Scientist: The target is a bacterial DUF5615 domain-containing protein: MKIKLYLDEDVPLAFAQALINRGVNVFTTQTVKNDGKSDEEQLNYATKEGRTIFTHNKRDFMILHNECLGKGKEHARIILSDQMPVGILLRRFMKLWFSLNDTAVRNRLEFLSNWR

The starting binder is an antibody Fv: VH: QVQLVESGGGVVRPGRSLRLSCAASGFTFSNYEMNWVRQAPGKGLEWVAYINQDGSYKYYRDSVKGRFTISRDDSKNTLYLQMNSLRTEDTAVYYCARLLEYLLPDPTEEDNEKVWGLGTTVTVSS VL: DIVMTQSPLSLSVTPGEPASISCRSSQSLGDDYVEAFVDWYLQKPGHSPQLLIYLASKRASGVPDRFSGSGSGTEYTLKISRVEAEDVGVYYCMQSDQLPLTFGQGTKLEIK

Predicted starting complex, target first:
Amino acid sequence: MKIKLYLDEDVPLAFAQALINRGVNVFTTQTVKNDGKSDEEQLNYATKEGRTIFTHNKRDFMILHNECLGKGKEHARIILSDQMPVGILLRRFMKLWFSLNDTAVRNRLEFLSNWR
Amino acid sequence: QVQLVESGGGVVRPGRSLRLSCAASGFTFSNYEMNWVRQAPGKGLEWVAYINQDGSYKYYRDSVKGRFTISRDDSKNTLYLQMNSLRTEDTAVYYCARLLEYLLPDPTEEDNEKVWGLGTTVTVSS
Amino acid sequence: DIVMTQSPLSLSVTPGEPASISCRSSQSLGDDYVEAFVDWYLQKPGHSPQLLIYLASKRASGVPDRFSGSGSGTEYTLKISRVEAEDVGVYYCMQSDQLPLTFGQGTKLEIK
């Protein structure tokens, strides 16, 4: 019951590959041909597919989260991260990965910084 | 075998510029994030700058931010450090290095090994 | 920034005797369940640094088994069970848990 990821286009493809090598179920905007679409479209896609979106675009996705809350609209879990070395992203994400399950966590906003 | 060779060091006056190059061989350069580390004469090691695999993210130590630019050209397997507005405290041996995090699950793989270059000397004096 | 503090800053060791170098981080880098991103390097005189230990405890390829690393949390240790003449140089710990990457001050090992 592990979470399934949808990586926003600002996330390095090297991170996607490292996750795939470790057995994480990963879609990227590039592989599903959504690159160039708006942040709202990306969040809607992740929500429809039952995936957690991972992004470095903290400000815009925080705004989208707050808009969904105000409208009572459900959305996929969002993981926010500053940009950092891929190896450090991987370490922090794998800690989160082993701690979280793909259970009823819609409308949630997670900060990767909490997973040192 | 994995090798990193720096060039472009020299003696320059304060305020001038230098561009360091690091030629990589023996591994798929585009798969690796890269770093510059320096060592002033008689001093310890000091990290300078980082660049990720596709160049989309770069990070600098505070003392060089705005003056130094790290870049890479994967078609030439080369890492660069453009050093502008050089100061006497920038005097050091500069190393390029493959230092970070094991992207493959098996830490014994050659692709996970950490590698330092031979170093190139930059002297900034008036 | 994570500060890495090495102790001692110099060692003078009789050949064949053990040596121990410690490195303390200003914040926790790992625990019993998460490997710490701490490396140990040796810089021999006139040379670039060479990796000895990675992930706090794993020996790099080609490193003799007289070198060992251990530690968790804020405390990390490099041990040499029997010092040899070729072990002279400066030893550095480095953390790669977050940017900026930071090194300890260095520990100079000399033969007595």

Colleague: Every structure and outcome here is predicted, and none is measured.

Scientist: The first trial is heavy-chain L100E, numbering sequentially along each chain. This CDR-H3 leucine rests against target P85. Does the variant bind more tightly or more loosely than its parent, the starting design?

Colleague: More loosely, by prediction, so the parent stays. The variant has no reliable placement on the target. A charged carboxylate probably suits the nonpolar proline ring less well than leucine does.

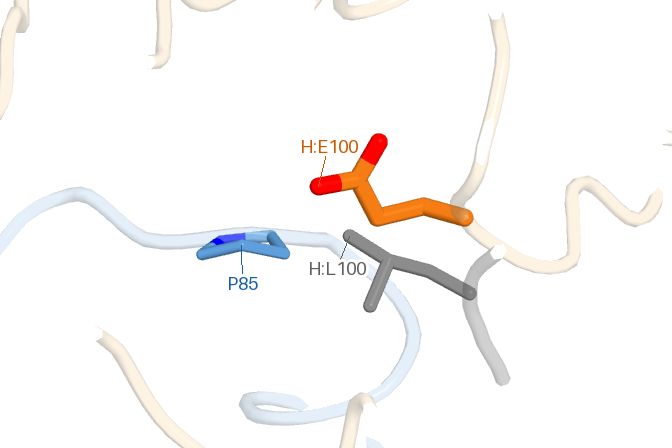
Heavy-chain L100E beside target P85, with the old side chain gray, the new one orange and the target blue. These views use one predicted model apiece and draw its polar contacts as dashes; some don't hold up in repeat predictions, and the text doesn't count them.

Scientist: In CDR-H2, heavy-chain N52 grazes target P12, and heavy-chain Q53 lies against target A14. Would N52V with Q53V strengthen the grip?

Colleague: No, the predicted grip weakens, and the bound arrangement is uncertain. Two branched, nonpolar valines may fit this loop poorly, but neither can be blamed individually.

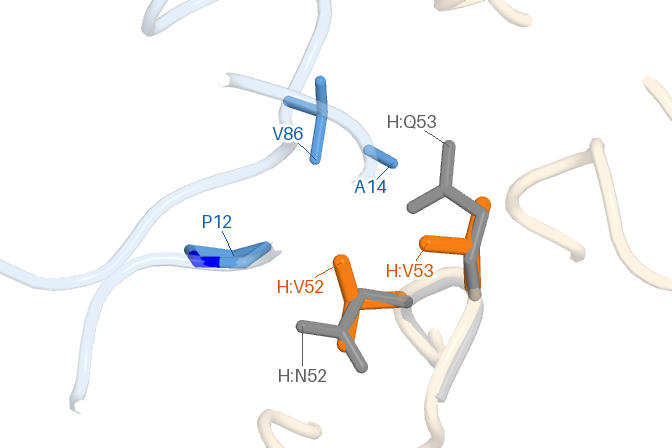
Heavy-chain N52V and Q53V, laid onto the parent's pose near target P12, A14 and V86.

Scientist: Heavy-chain Y50, also in CDR-H2, presses against target P85. Is binding preserved, improved or reduced following Y50A?

Colleague: Reduced, in the prediction, with no dependable pose. Aromatic rings often stack well against proline, and alanine presumably leaves that space empty.

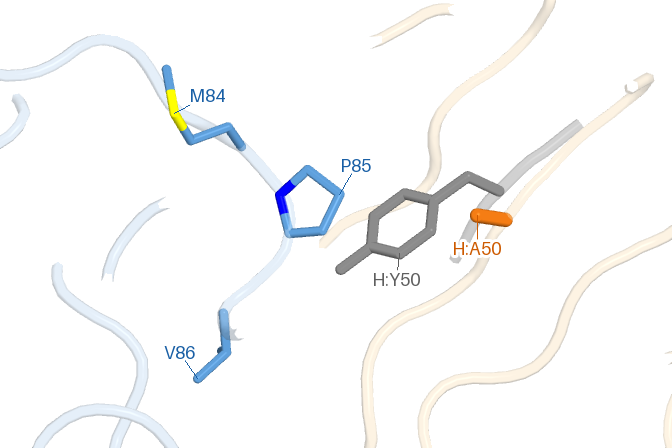
Heavy-chain Y50A with target M84, P85 and V86.

Scientist: Heavy-chain Y57 lies against target Q83 and M84 and hydrogen-bonds to the Q83 backbone, while heavy-chain L100 meets target P85. Briefly: Y57Q plus L100R, and binding?

Colleague: The pair is predicted to impair it, and the new contacts are unclear. Both charges tried at position 100 now accompany a loss, which suggests a nonpolar preference, though removing the ring at 57 could also matter.

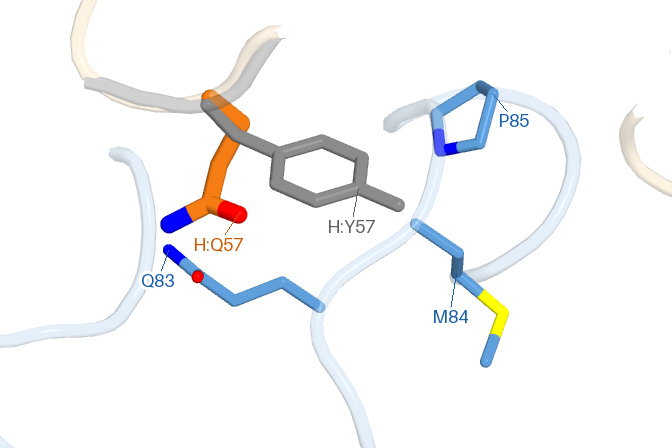
Heavy-chain Y57Q, laid onto the parent's pose beside target Q83, M84 and P85.

Scientist: Heavy-chain E33, in CDR-H1, touches target P85 and hydrogen-bonds to the backbone of target V86. Heavy-chain Y102 only brushes target R22 and L90. Does E33I with Y102K impair binding?

Colleague: Yes, computed binding is impaired, and no trustworthy pose emerges. Isoleucine's side chain cannot make that hydrogen bond, and lysine adds positive charge near a target arginine. Either could contribute.

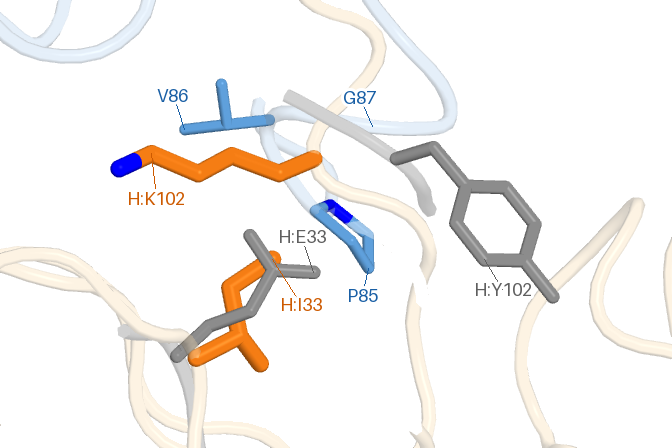
Heavy-chain E33I and Y102K, laid onto the parent's pose with target P85, V86 and G87.

Scientist: Heavy-chain Y57 still meets target Q83 and M84, and light-chain V34, in CDR-L1, leans on target K95. Predict the consequence of Y57F with V34L for target engagement.

Colleague: Stronger engagement is predicted, and this variant becomes the parent. Heavy-chain F57 gives up the hydrogen bond but keeps its packing, while light-chain L34 reaches target R91 as well as K95. Elsewhere, heavy-chain L103 loses its packing against target V86. The ring may be enough at 57, and the longer leucine may cover the basic residues' hydrocarbon stems better, but their contributions cannot be separated.

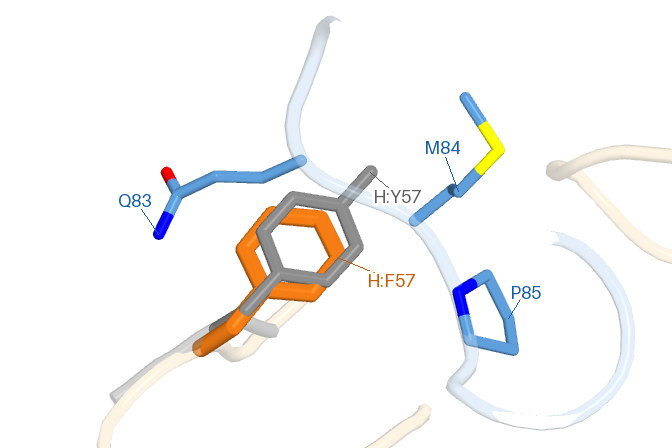
Heavy-chain Y57F with target Q83, M84 and P85.

Scientist: Heavy-chain Y50 sits against target P85, and light-chain F37 against target G87 and R91. With Y50V and F37M, is binding tighter or looser than the new parent's?

Colleague: Far looser, as modelled, with no convincing placement. Both chains lose an aromatic ring, and valine and methionine probably cannot supply the same broad surfaces.

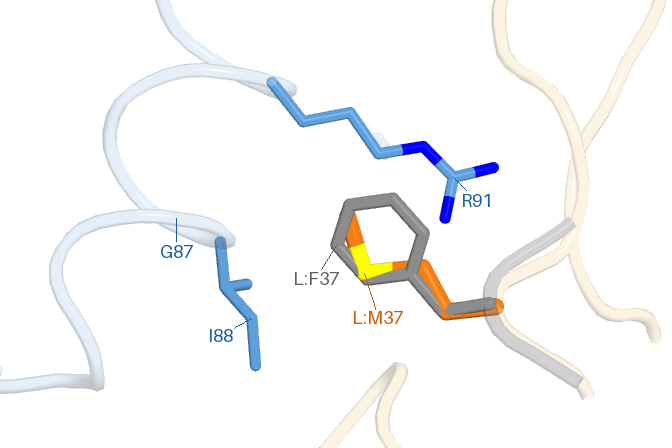
Light-chain F37M, laid onto the parent's pose near target G87, I88 and R91.

Scientist: Heavy-chain E33 now nestles against target P85 and V86, keeping its hydrogen bond to the V86 backbone. Would E33K strengthen the grip?

Colleague: No, it greatly weakens the predicted grip and leaves the pose unresolved. Glutamate can accept a hydrogen bond from a backbone amide, whereas the side chains of lysine and the earlier isoleucine cannot. Reversing the charge may add to the cost.

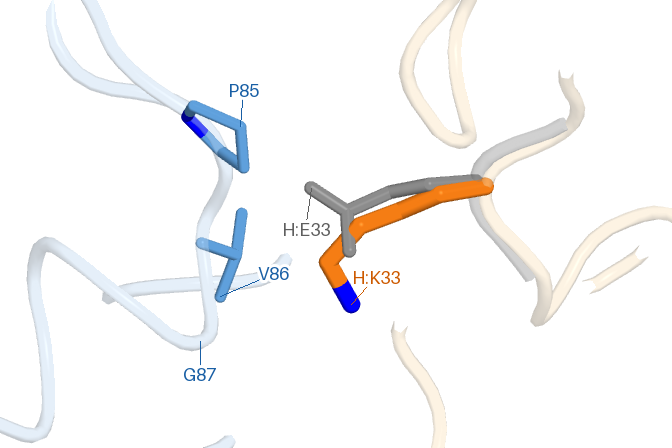
Heavy-chain E33K, laid onto the parent's pose beside target P85, V86 and G87.

Scientist: Heavy-chain Y50R replaces the tyrosine on target P85. Is binding preserved, improved or reduced?

Colleague: Predicted binding is sharply reduced, and no contacts can be assigned with confidence. Since both small alanine and large arginine fare badly, bulk alone seems insufficient. Arginine may also bury a charge beside the proline.

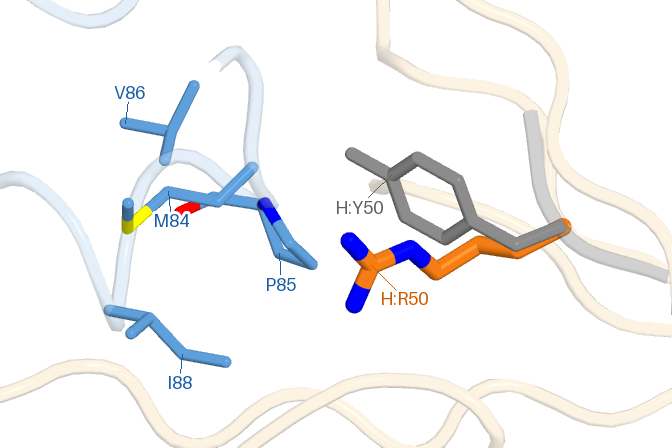
Heavy-chain Y50R, laid onto the parent's pose with target M84, P85, V86 and I88.

Scientist: In CDR-H3, heavy-chain L103 lies against target L90, and its backbone hydrogen-bonds to target R22. Briefly: L103A and binding?

Colleague: It improves predicted binding, and the replacement is carried forward. Alanine only skims target A18, R22, V86, G87 and L90, so its contacts do not explain the gain. Perhaps a smaller side chain lets the loop settle more easily against the target's helices.

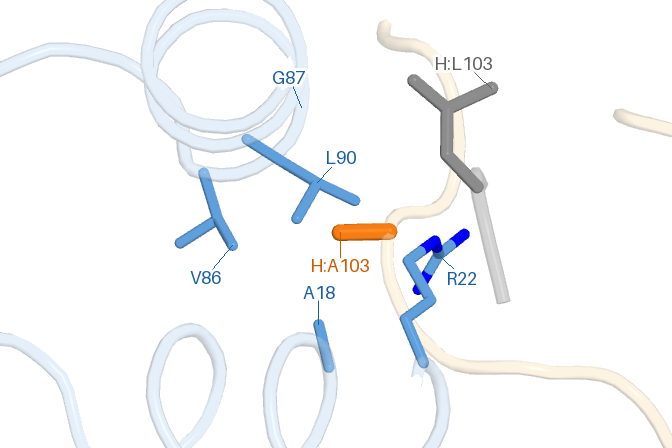
Heavy-chain L103A among target A18, R22, V86, G87 and L90.

Scientist: Heavy-chain P105 grazes target N21, and light-chain Q98, in CDR-L3, lightly contacts target I88, R92 and R116. Does P105H with Q98E impair binding?

Colleague: No, computed binding improves, making this the parent. Heavy-chain H105 forms a backbone hydrogen bond to target N21, while light-chain E98 merely brushes target I88. Heavy-chain S56 gains a hydrogen bond to target Q83. Light-chain D31 gains a salt bridge to target R91 and packing against target K95, which light-chain L34 relinquishes. Removing proline frees the backbone and may help the interface adjust, but neither replacement is tried alone.

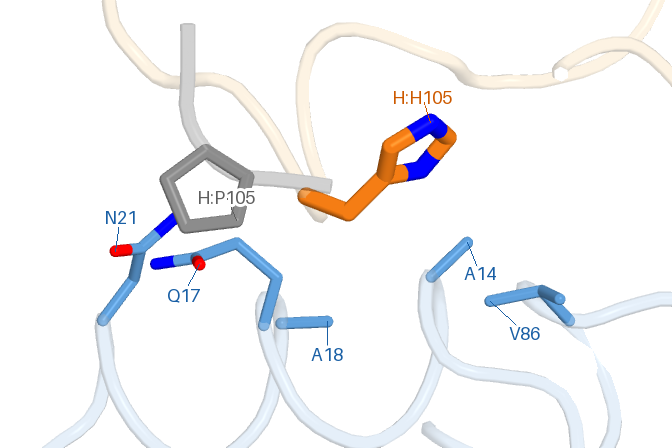
Heavy-chain P105H near target A14, Q17, A18 and N21, with the old binder laid onto the new pose.

Scientist: Heavy-chain D106 just reaches target N21. Light-chain D31 forms salt bridges with target R91 and K95 and rests against the latter. What do you predict for engagement with D106Y and D31A?

Colleague: Much weaker engagement is expected, so the parent stays. Heavy-chain Y106 still only grazes N21, and light-chain A31 touches K95 without the salt bridges. Target R91 also loses backbone hydrogen bonds with light-chain L34 and E35 and packing with light-chain F37. Its new backbone hydrogen bond with light-chain D97 and salt bridge with light-chain E98 apparently do not compensate. Losing D31's charge is the likelier cause, although D106Y may contribute.

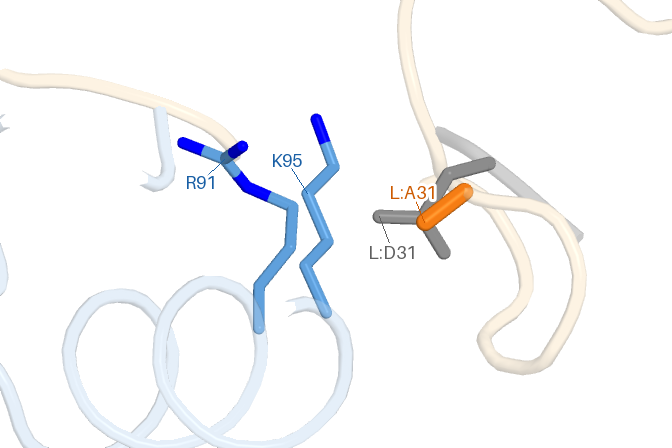
Light-chain D31A with target R91 and K95.

Scientist: Neighbouring light-chain G30 has only a glancing contact with target R91. Does G30D bind more tightly or more loosely than the parent?

Colleague: Neither; it is predicted to bind about as well, and glycine stays. The aspartate hardly engages R91, probably too little for its charge to help. Light-chain L29 gains a backbone hydrogen bond to that arginine and light-chain D97 settles against it, without clear benefit.

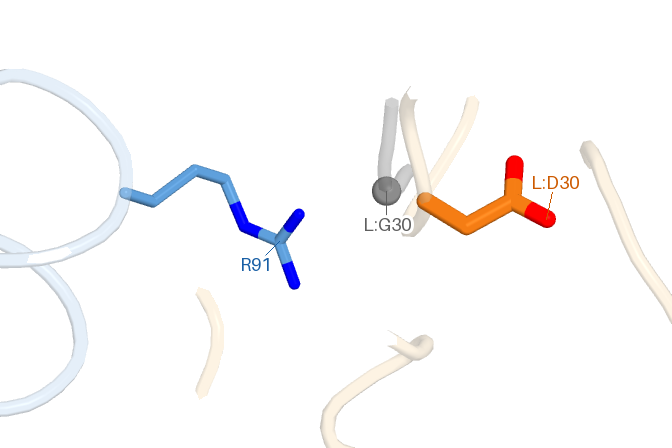
Light-chain G30D beside target R91.

Scientist: Heavy-chain Y50 covers target P85, and the backbone of light-chain E35 hydrogen-bonds to target R91. Would Y50K with E35R strengthen the grip?

Colleague: No, the modelled grip is far weaker, with no reliable pose. That fits every other replacement of Y50, though a new positive charge near R91 could also hurt.

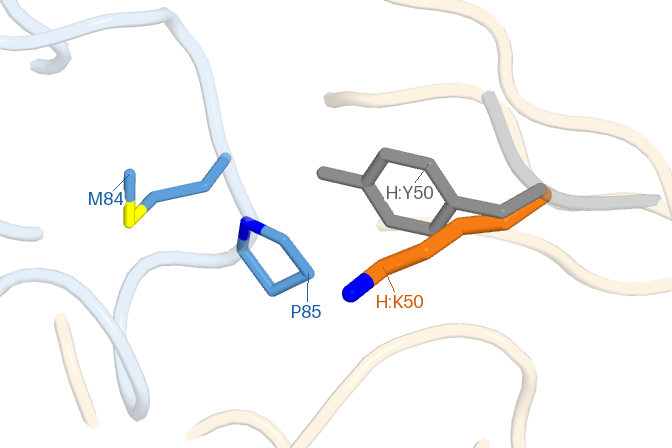
Heavy-chain Y50K, laid onto the parent's pose near target M84 and P85.

Scientist: Which design ranks best overall?

Colleague: The one carrying heavy-chain Y57F, L103A and P105H with light-chain V34L and Q98E: VH: QVQLVESGGGVVRPGRSLRLSCAASGFTFSNYEMNWVRQAPGKGLEWVAYINQDGSFKYYRDSVKGRFTISRDDSKNTLYLQMNSLRTEDTAVYYCARLLEYALHDPTEEDNEKVWGLGTTVTVSS VL: DIVMTQSPLSLSVTPGEPASISCRSSQSLGDDYLEAFVDWYLQKPGHSPQLLIYLASKRASGVPDRFSGSGSGTEYTLKISRVEAEDVGVYYCMQSDELPLTFGQGTKLEIK

It is predicted to bind far better than the start, with moderate confidence in the modelled interface.

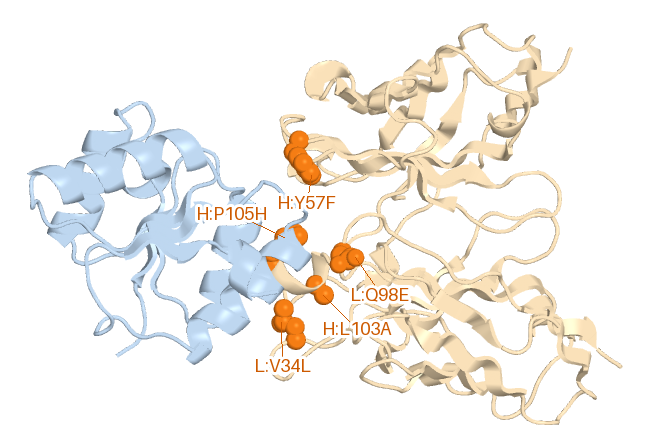
The final complex, with the target pale blue, the binder pale orange and side chains that differ from the start as orange spheres.

Scientist: What does this target want from a binder?

Colleague: The predictions favor surrounding target P85 with aromatic heavy-chain Y50 and nonpolar heavy-chain L100, while heavy-chain E33 hydrogen-bonds to the target's V86 backbone. They also favor a small residue at heavy-chain 103 and, less certainly, a ring at heavy-chain 57 against target Q83 and M84. The backbones of heavy-chain L104 and H105 engage target R22 and N21, respectively.

Along the target helix bearing R91 and K95, they favor well-placed acids, light-chain D31 and D97, alongside packing from light-chain Y33, L34 and F37. That evidence comes from modelled contacts and paired replacements, and an extra acid at light-chain 30 brings no clear gain.

The predictions argue against removing the ring at heavy-chain 50, putting a charge at heavy-chain 100, or giving up the acid at heavy-chain 33 and probably light-chain 31.